# Mutations in an antibody Fv against UPF0102 protein DS2_07338

Target, UPF0102 protein DS2_07338 from Gammaproteobacteria: MNKRQIGEQYEQAAENLLSKQGINCIARNFNCKMGEIDLICRDQNCFVFVEVRFRQQNSYGSAAATVSYAKQRKVQKAAMFFLKQQGLNIHHTEMRFDVVSFDFDVSQPNWIKSAF

Starting Fv, with heavy (HC) and light (LC) chains each numbered sequentially: VH: DVQLQESGPSLVKPSQTLSLTCSVTGDSITNDQWSWIRKFPGNRLEYMGYVEDDFPPHYNPSLKSRISITRDTSKNQYYLDLNSVTTEDTATYYCANLDLEYWGQGTLVTVSA VL: DIVLTQSPATLSVTPGNSVSLSCRASQSVDELLHWYQQKSHESPRLLIKYADELESGIPSRFRGRGRGTRFRLSINSVETEDFGMYFCQQDKKLPFTFGGGTKLEIK

In silico complex, binder last:
């Protein structure tokens, strides 16, 4: 399984996890010149932008600490671009940024709400 | 490929403003965030701050009252202004993106009377 | 600010031998610790991102490891082009900070 296929497997697992909590994902792999977002979801009136992280051999176990400052900025800017495309005023739109990380395989998720 | 090139004076007098330009080619500066870093004699590196579209720049608190980072999208350039320099500001100055993956070649600025 | 302490300050090595460089953070940076090489009159070159991810085009003799506060860069069978300065850098928290460097020099 190549790197892209592995990533799609983890993104699917993250989407399934969120769906069980009533959070409906409306887009995957949104890409723009300012960055990319792994999953875009809705929790009622709130947009949930999700960074999906995975490590196959991970004795370190941390989810929240794996997103660098530079990556956070790129995801945040891509989210603002997405919302503007939807015709939404970013100052009046509820949103948050979550991380879903996996330690060994798709069966061991860690979901950090409002991770950044 | 993205390339960055610093330009500006190599000698600045104490109490003056150090002003540098970074010229970016191979991509639009609206597509990334852009940093200034400096390397002092003795190999100490200091992150100075960055600029991006649509938001105020972010500055290292150690420089906050003296530093300004601005951009000109039409020229695909961004700038460093460092006010009230002293001999302690003598360093090699680099432009880079926020990921610190792309670096300019650096320009030595000496602050001397 | 997060302080990164590199040791030793200087490593003298005969080409063909292996070395290990240390970087210690004053607080956890998780895996957000990166390694740069800088040769004389050149800009820094990214070698390893996220503690252990080798950048494209970097020889496999370079290897990173660590998490939290303790990190190492290993170079197996040092080659003559490897001599120069090595810096660790964290990007967990602004301002980004760099270690004081390790100079790798010929013995």
């Amino acid at each position: 399984m190549n790197k892209r296929q592995i990533g799609e497997q983890y993104e699917q697992a993250a989407e399934n996890l969120l769906s069980k909590q009533g959070i409906n994902c409306i887009a995957r792999n949104f890409n723009c010149k300012m960055g990319e977002i792994d999953l875009i979801c809705r929790d009622q009136n709130c947009f949930v932008f999700v960074e999906v992280r995975f490590r196959q051999q991970n004795s370190y176990g941390s989810a929240a600490a794996t997103v660098s400052y530079a990556k956070q900025r790129k995801v945040q800017k891509a989210a603002m671009f997405f919302l503007k495309q939807q015709g939404l005023n970013i100052h009046h739109t509820e949103m948050r940024f979550d991380v879903v990380s996996f330690d060994f395989d798709v069966s061991q998720p860690n979901w950090i709400k409002s991770a950044f | 490929d993205v390339q960055l090139q610093e330009s500006g004076p190599s000698l600045v007098k104490p109490s003056q403003t150090l002003s540098l330009t970074c010229s970016v080619t191979g991509d639009s500066i609206t597509n990334d965030q852009w940093s200034w870093i400096r390397k002092f004699p003795g190999n100490r590196l200091e992150y100075m701050g960055y600029v991006e579209d649509d938001f105020p720049p972010h500055y290292n608190p150690s420089l906050k009252s003296r530093i300004s980072i601005t951009r000109d999208t039409s020229k695909n350039q961004y700038y460093l202004d460092l006010n009230s320099v002293t001999t302690e500001d003598t360093a090699t100055y680099y432009c880079a993106n926020l990921d610190l993956e792309y670096w300019g070649q650096g320009t030595l600025v000496t602050v001397s009377a | 600010d997060i302080v990164l302490t590199q040791s030793p300050a200087t490593l003298s090595v005969t080409p063909g031998n292996s070395v290990s460089l240390s970087c210690r953070a004053s607080q956890s940076v998780d895996e957000l610790l990166h390694w740069y090489q800088q040769k004389s009159h050149e800009s820094p070159r990214l070698l390893i991102k996220y503690a252990d991810e080798l950048e494209s085009g970097i020889p496999s003799r370079f290897r990173g490891r660590g998490r939290g506060t303790r990190f190492r860069l290993s170079i197996n069978s040092v080659e003559t082009e490897d001599f120069g300065m090595y810096f660790c850098q964290q990007d967990k928290k602004l301002p980004f900070t760099f270690g004081g460097g390790t100079k790798l020099e010929i013995k």

All structures and binding effects are computed, not measured.

## HC F to N at position 55

With HC N55, predicted affinity falls. The starting F55 rests against target M80, a nonpolar contact that a small, polar amide probably cannot replace. The variant has no reliable modelled placement, so its contacts are unknown.

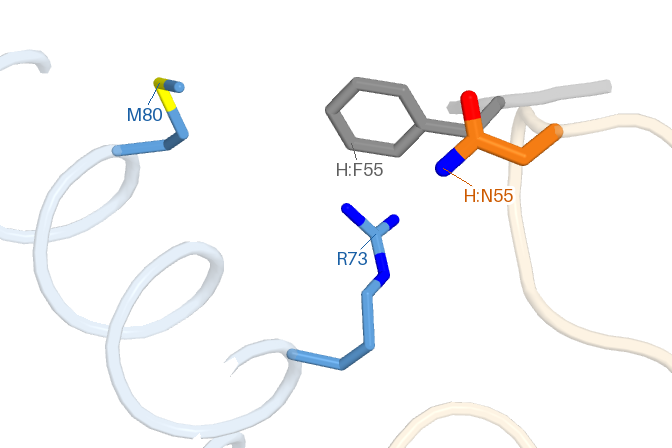
HC F to N at position 55 near target R73 and M80, with the old side chain gray, the new orange and target residues blue. Dashes in these pictures mark polar contacts in a single prediction; a bond that most other predictions lack is treated as absent in the text.

## HC Y to W at position 50, LC L to Y at position 94

Combining HC W50 and LC Y94 is computed to be strongly unfavorable. Both original residues contact target Y69, and HC Y50 hydrogen-bonds to it. Larger rings may crowd this site, although their placement is uncertain.

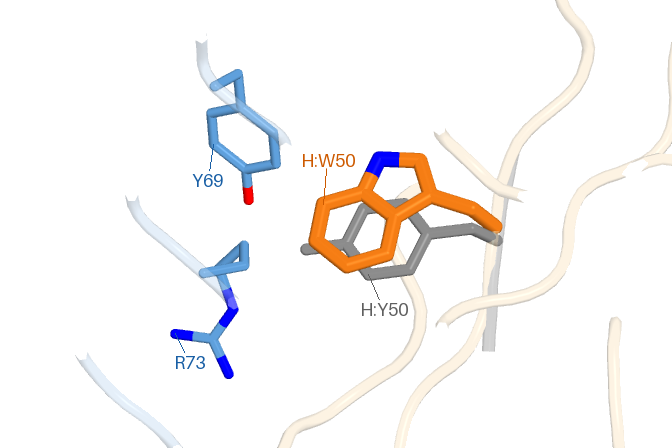
HC Y to W at position 50, overlaid on the earlier pose, with target Y69 and R73.

## HC E to Q at position 52

Predicted affinity falls sharply with HC Q52. E52 forms salt bridges with target R73 and K77. Glutamine is similar in size but neutral, so lost charge is the likely cause, though the new contacts are unresolved.

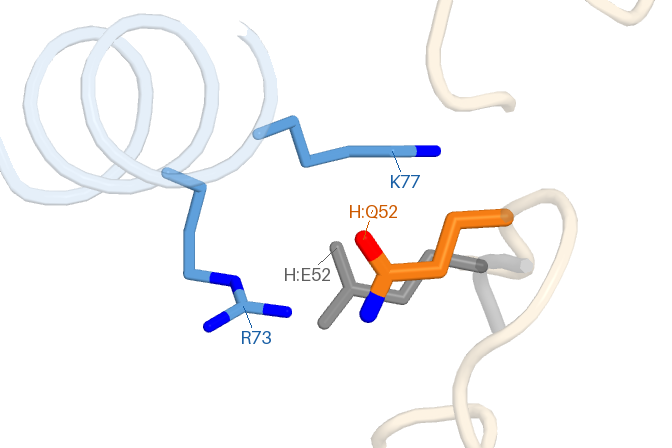
HC E to Q at position 52, with target R73 and K77.

## HC Q to W at position 33, HC E to Y at position 52

The variant with HC W33 and Y52 is far less likely to bind, by the model. Q33 only grazes target R73, K74 and K77, whereas E52 supplies salt bridges that tyrosine cannot. Without a dependable structure, the effect of the added bulk is unclear.

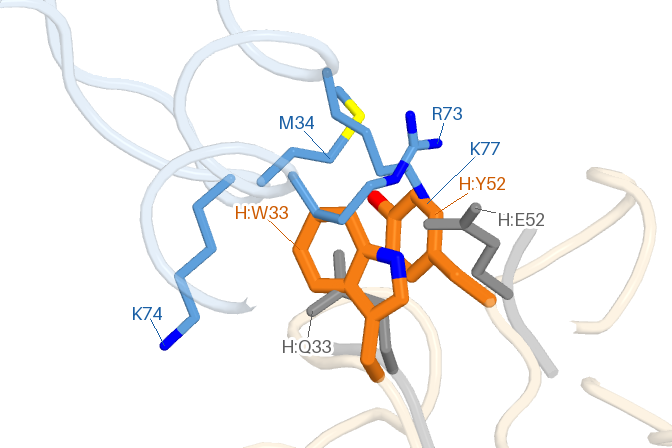
HC Q to W at position 33 and E to Y at position 52, overlaid on the earlier pose, with target M34, R73, K74 and K77.

## LC D to V at position 91, LC L to Y at position 94

With LC V91 and Y94, the modelled interface deteriorates severely. D91 makes a backbone-to-backbone hydrogen bond with target Y69, which L94 also touches. Branched valine might distort the loop, or tyrosine might crowd it, but the new geometry is uncertain.

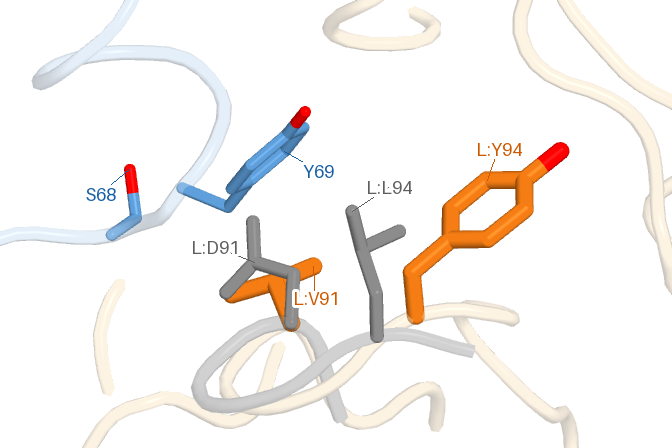
LC D to V at position 91 and L to Y at position 94, with target S68 and Y69.

## HC Q to E at position 33, HC D to W at position 99

Predicted affinity falls steeply with HC E33 and W99, and no clear binding mode emerges. Tryptophan cannot keep the salt bridge from D99 to target K74. An acid replacing the loosely engaged Q33 apparently does not compensate.

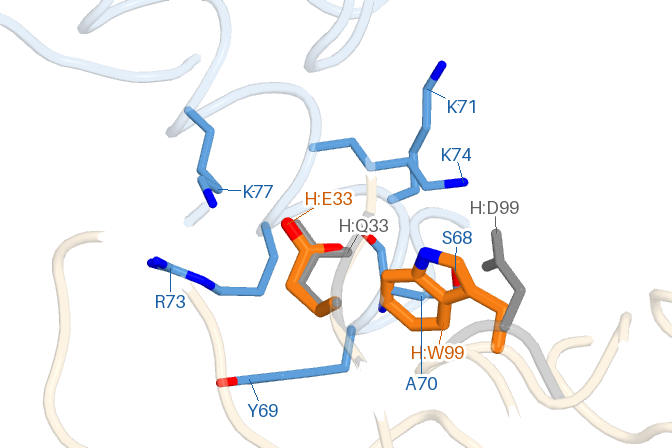
HC Q to E at position 33 and D to W at position 99, overlaid on the earlier pose, with target A70, R73, K74 and K77.

## LC D to L at position 30, LC L to Y at position 94

Pairing LC L30 with Y94 is computed to be unfavorable. D30 has no stable target contact, L94 meets target Y69, and neither replacement can be placed reliably. Y94 recurs in unfavorable variants but is never tested alone.

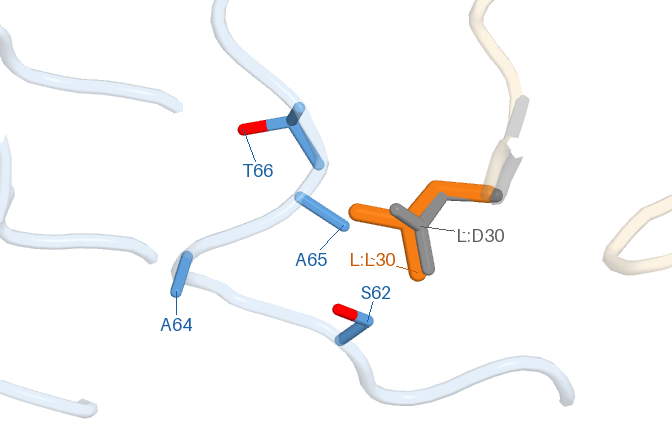
LC D to L at position 30, overlaid on the earlier pose, with target S62, A64 and T66.

## HC F to N at position 55, HC L to I at position 98

HC N55 with I98 makes binding much less likely, by the model, and leaves the complex poorly defined. Originally, F55 contacts target M80, and L98 lies against target Y69, A70 and R73. The loss exceeds that of N55 alone, suggesting that isoleucine's earlier branching fits poorly against this helix.

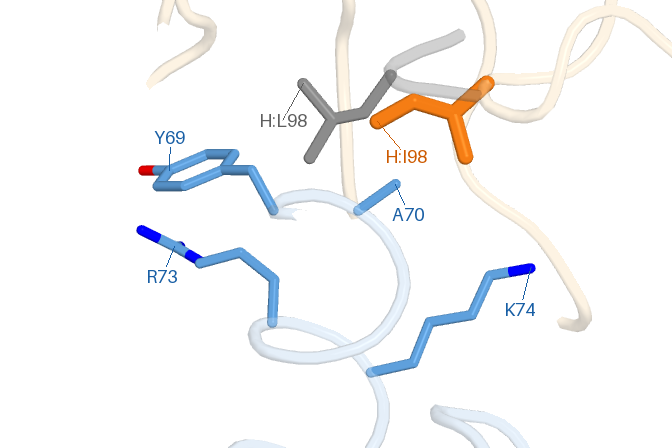
HC L to I at position 98, with target Y69, A70, R73 and K74.

## HC D to R at position 32, HC F to Y at position 55

The modelled interface deteriorates with HC R32 and Y55. D32 lightly touches target K74, which could repel arginine, while tyrosine adds a polar hydroxyl where F55 meets target M80. No trustworthy structure distinguishes these explanations.

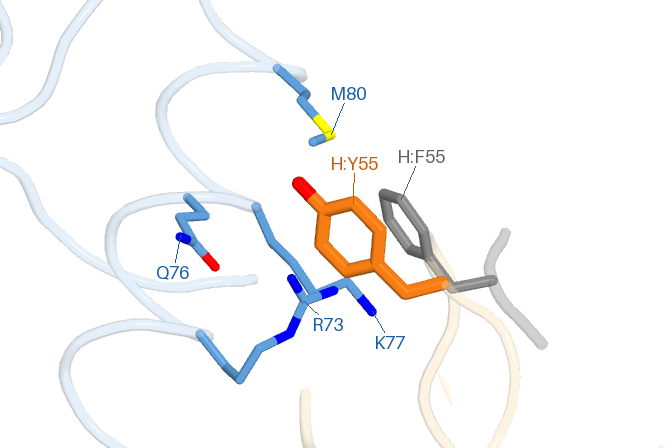
HC F to Y at position 55, overlaid on the earlier pose, with target R73, Q76, K77 and M80.

## HC Q to L at position 33

Predicted affinity rises with HC L33, and this variant replaces the starting Fv as the best design so far. Where glutamine only skims the target, leucine settles against target M34, R73 and K77. Arginine and lysine have long hydrocarbon stems, which probably suit a nonpolar neighbor.

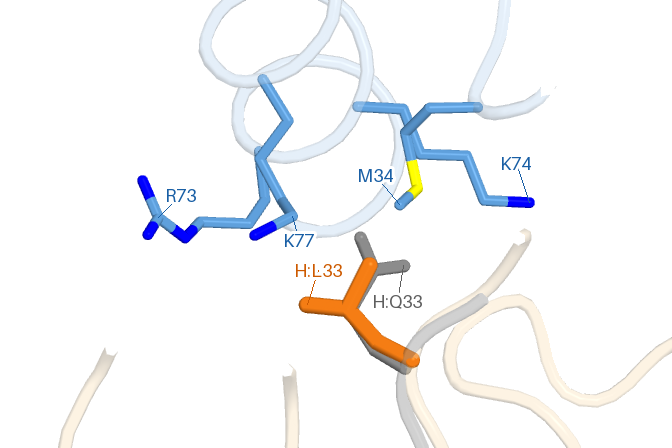
HC Q to L at position 33, with target M34, R73, K74 and K77.

## HC E to D at position 52, HC F to I at position 55

With HC D52 and I55, the modelled interface improves, and both mutations are carried forward. The shorter acid keeps the salt bridge to target K77 but not to R73. I55 reaches target R73 and K77 as well as M80.

Nearby, HC D54 gains a salt bridge to target K84, HC L98 gains contact with target R73, and HC T30 replaces HC D53 in backbone hydrogen bonding to target K77. Contacts from HC L33 to target M34 and LC D30 to target T66 disappear. The benefit may reflect this resettling and cannot be assigned to either mutation.

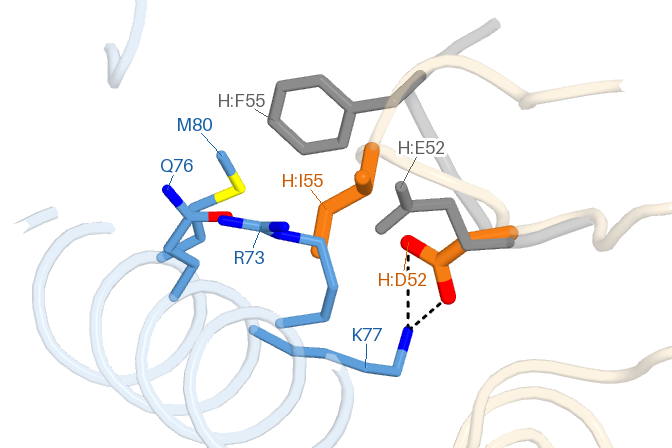
HC E to D at position 52 and F to I at position 55, the old binder overlaid on the new pose, with target R73, Q76, K77 and M80.

## HC Y to H at position 50, LC L to Y at position 32

Against the best design so far, HC H50 with LC Y32 is computed to be highly unfavorable. Histidine may not reproduce the hydrogen bond from HC Y50 to target Y69. Tyrosine may be too large where LC L32 meets target T66 and S68, though the new arrangement is undetermined.

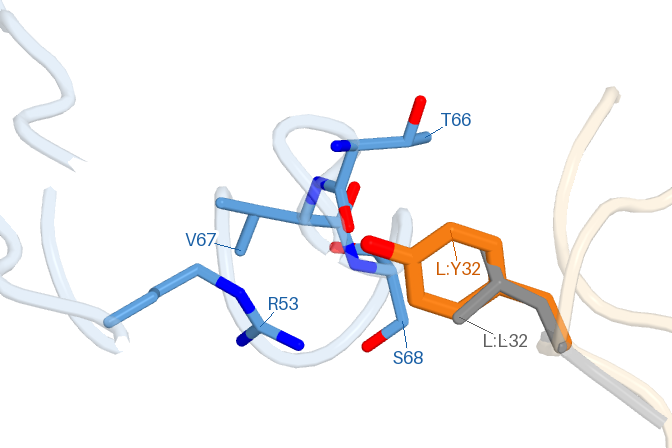
LC L to Y at position 32, overlaid on the earlier pose, with target R53, T66, V67 and S68.

## HC I to Y at position 55, LC Y to H at position 50

Predicted affinity falls markedly with HC Y55 and LC H50. HC I55 fits against target R73, K77 and M80, whereas LC Y50 merely brushes target S68. Disrupted packing at position 55 is therefore plausible, but the model cannot place this variant with confidence.

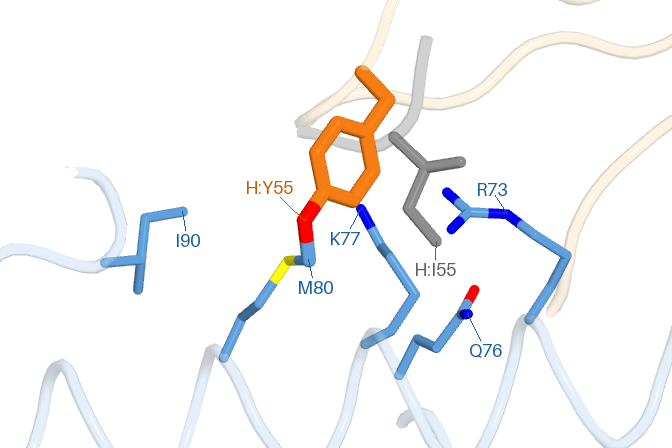
HC I to Y at position 55, with target R73, K77, M80 and I90.

## HC L to D at position 98, LC F to W at position 96

By the model, the Fv with HC D98 and LC W96 is far less likely to bind. HC L98 contacts target A70 and R73, and LC F96 contacts target Y69. A buried charge or an oversized ring could be responsible, although the new contacts are unknown.

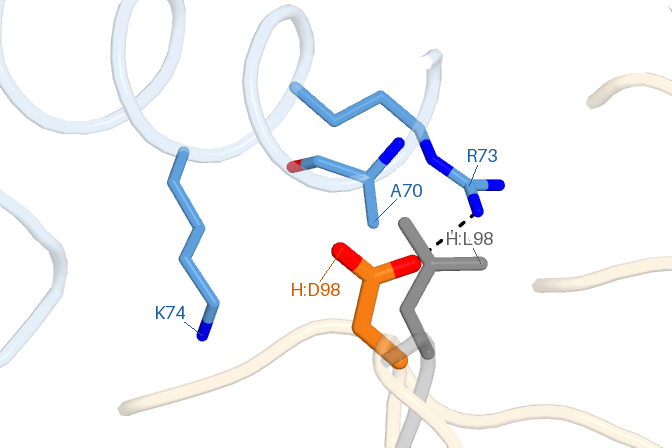
HC L to D at position 98, with target A70, R73 and K74.

## LC L to S at position 94

Predicted affinity is essentially unchanged with LC S94, and L94 is retained. Serine still touches target Y69, and HC Y50 gains contact with target R73. A large nonpolar side chain appears unnecessary here.

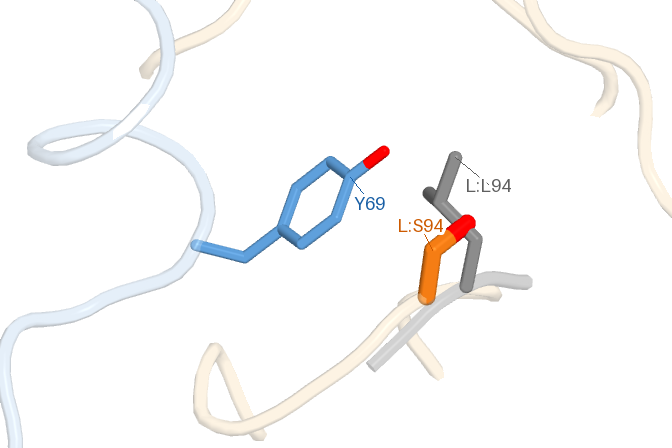
LC L to S at position 94, with target Y69.

## LC Y to L at position 50, LC K to L at position 92

LC L50 with L92 is computed to be favorable, and both join the best design so far. Position 50 loses its faint contact with target S68, while L92 grazes target T66 in addition to Y69. HC Y50 gains contact with target R73, as it also does in the neutral S94 variant, so the contacts do not clearly explain the gain.

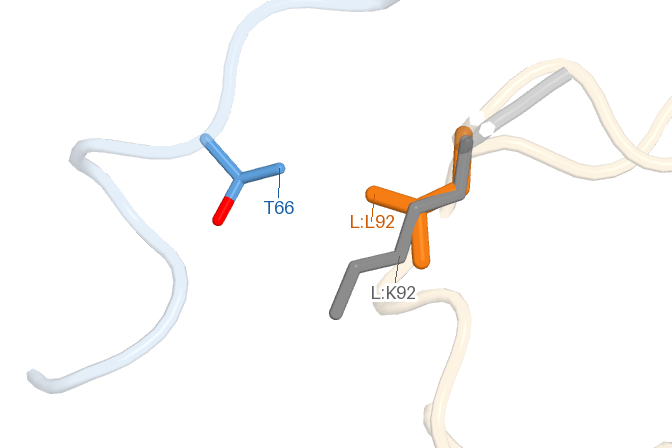
LC K to L at position 92, with target T66.

## HC L to I at position 33, LC L to D at position 94

With HC I33 and LC D94, predicted affinity falls. I33 keeps the contacts with target R73 and K77, D94 still meets target Y69, and LC D91 gains a hydrogen bond to target S68. These contacts leave the loss unexplained, though partly burying D94 could be costly.

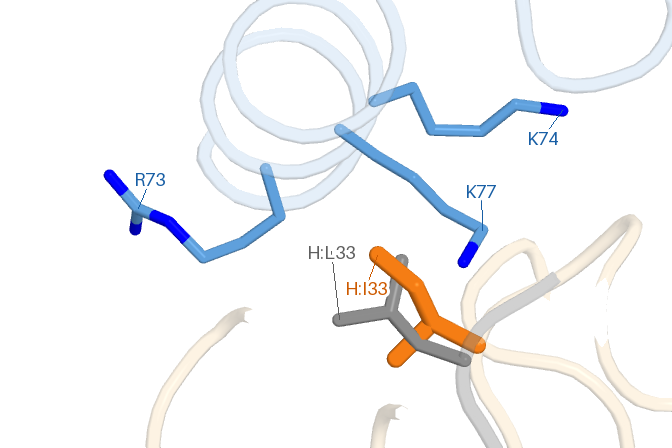
HC L to I at position 33, with target R73, K74 and K77.

## LC F to M at position 96

The modelled interface deteriorates with LC M96. Phenylalanine sits against target Y69, but methionine hardly reaches it, and LC D91 loses a hydrogen bond to that residue's backbone. New contacts from HC D54 to target M80 and LC R67 to the target S62 backbone apparently do not make up for this.

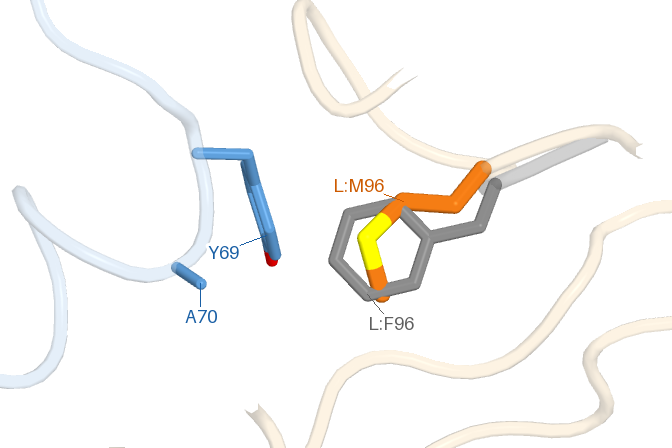
LC F to M at position 96, with target Y69 and A70.

## The final design and what the predictions favor

The best design overall: VH: DVQLQESGPSLVKPSQTLSLTCSVTGDSITNDLWSWIRKFPGNRLEYMGYVDDDIPPHYNPSLKSRISITRDTSKNQYYLDLNSVTTEDTATYYCANLDLEYWGQGTLVTVSA VL: DIVLTQSPATLSVTPGNSVSLSCRASQSVDELLHWYQQKSHESPRLLIKLADELESGIPSRFRGRGRGTRFRLSINSVETEDFGMYFCQQDLKLPFTFGGGTKLEIK

It carries HC L33, D52 and I55 with LC L50 and L92. Its predicted affinity is far above that of the starting Fv, and its interface is modelled with confidence.

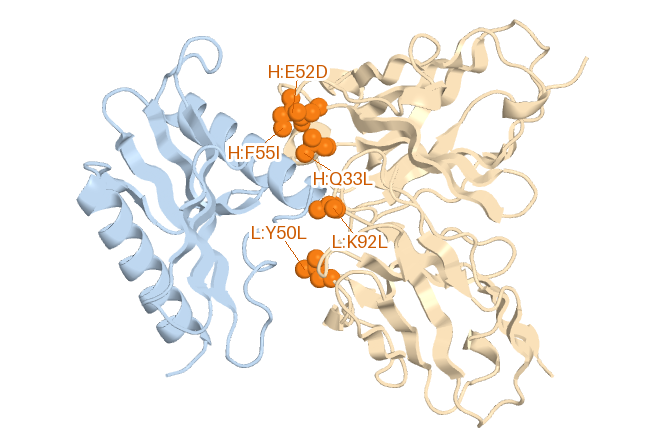
The final complex, with the target pale blue, the binder pale orange and the mutated side chains as orange spheres.

The predictions favor acids facing the target's basic residues: HC D52 at target K77, HC D32 and D99 at K74, HC D54 at K84, and LC E31 at R53 and R55. Alongside these, they favor aliphatic side chains, HC L33, I55 and L98, against the target helix bearing A70, R73, K77 and M80.

Target Y69 is the other focus, held by the rings of HC Y50 and LC F96 and by hydrogen bonds from HC Y50 and LC D91. Next to it, LC L32 covers target T66 and S68, and LC position 94 accepts leucine or serine.

The predictions disfavor neutralizing HC position 52, placing asparagine at HC position 55, and replacing the LC F96 ring with methionine. New tryptophans or tyrosines at the interface also look best avoided, although that evidence comes entirely from paired mutations.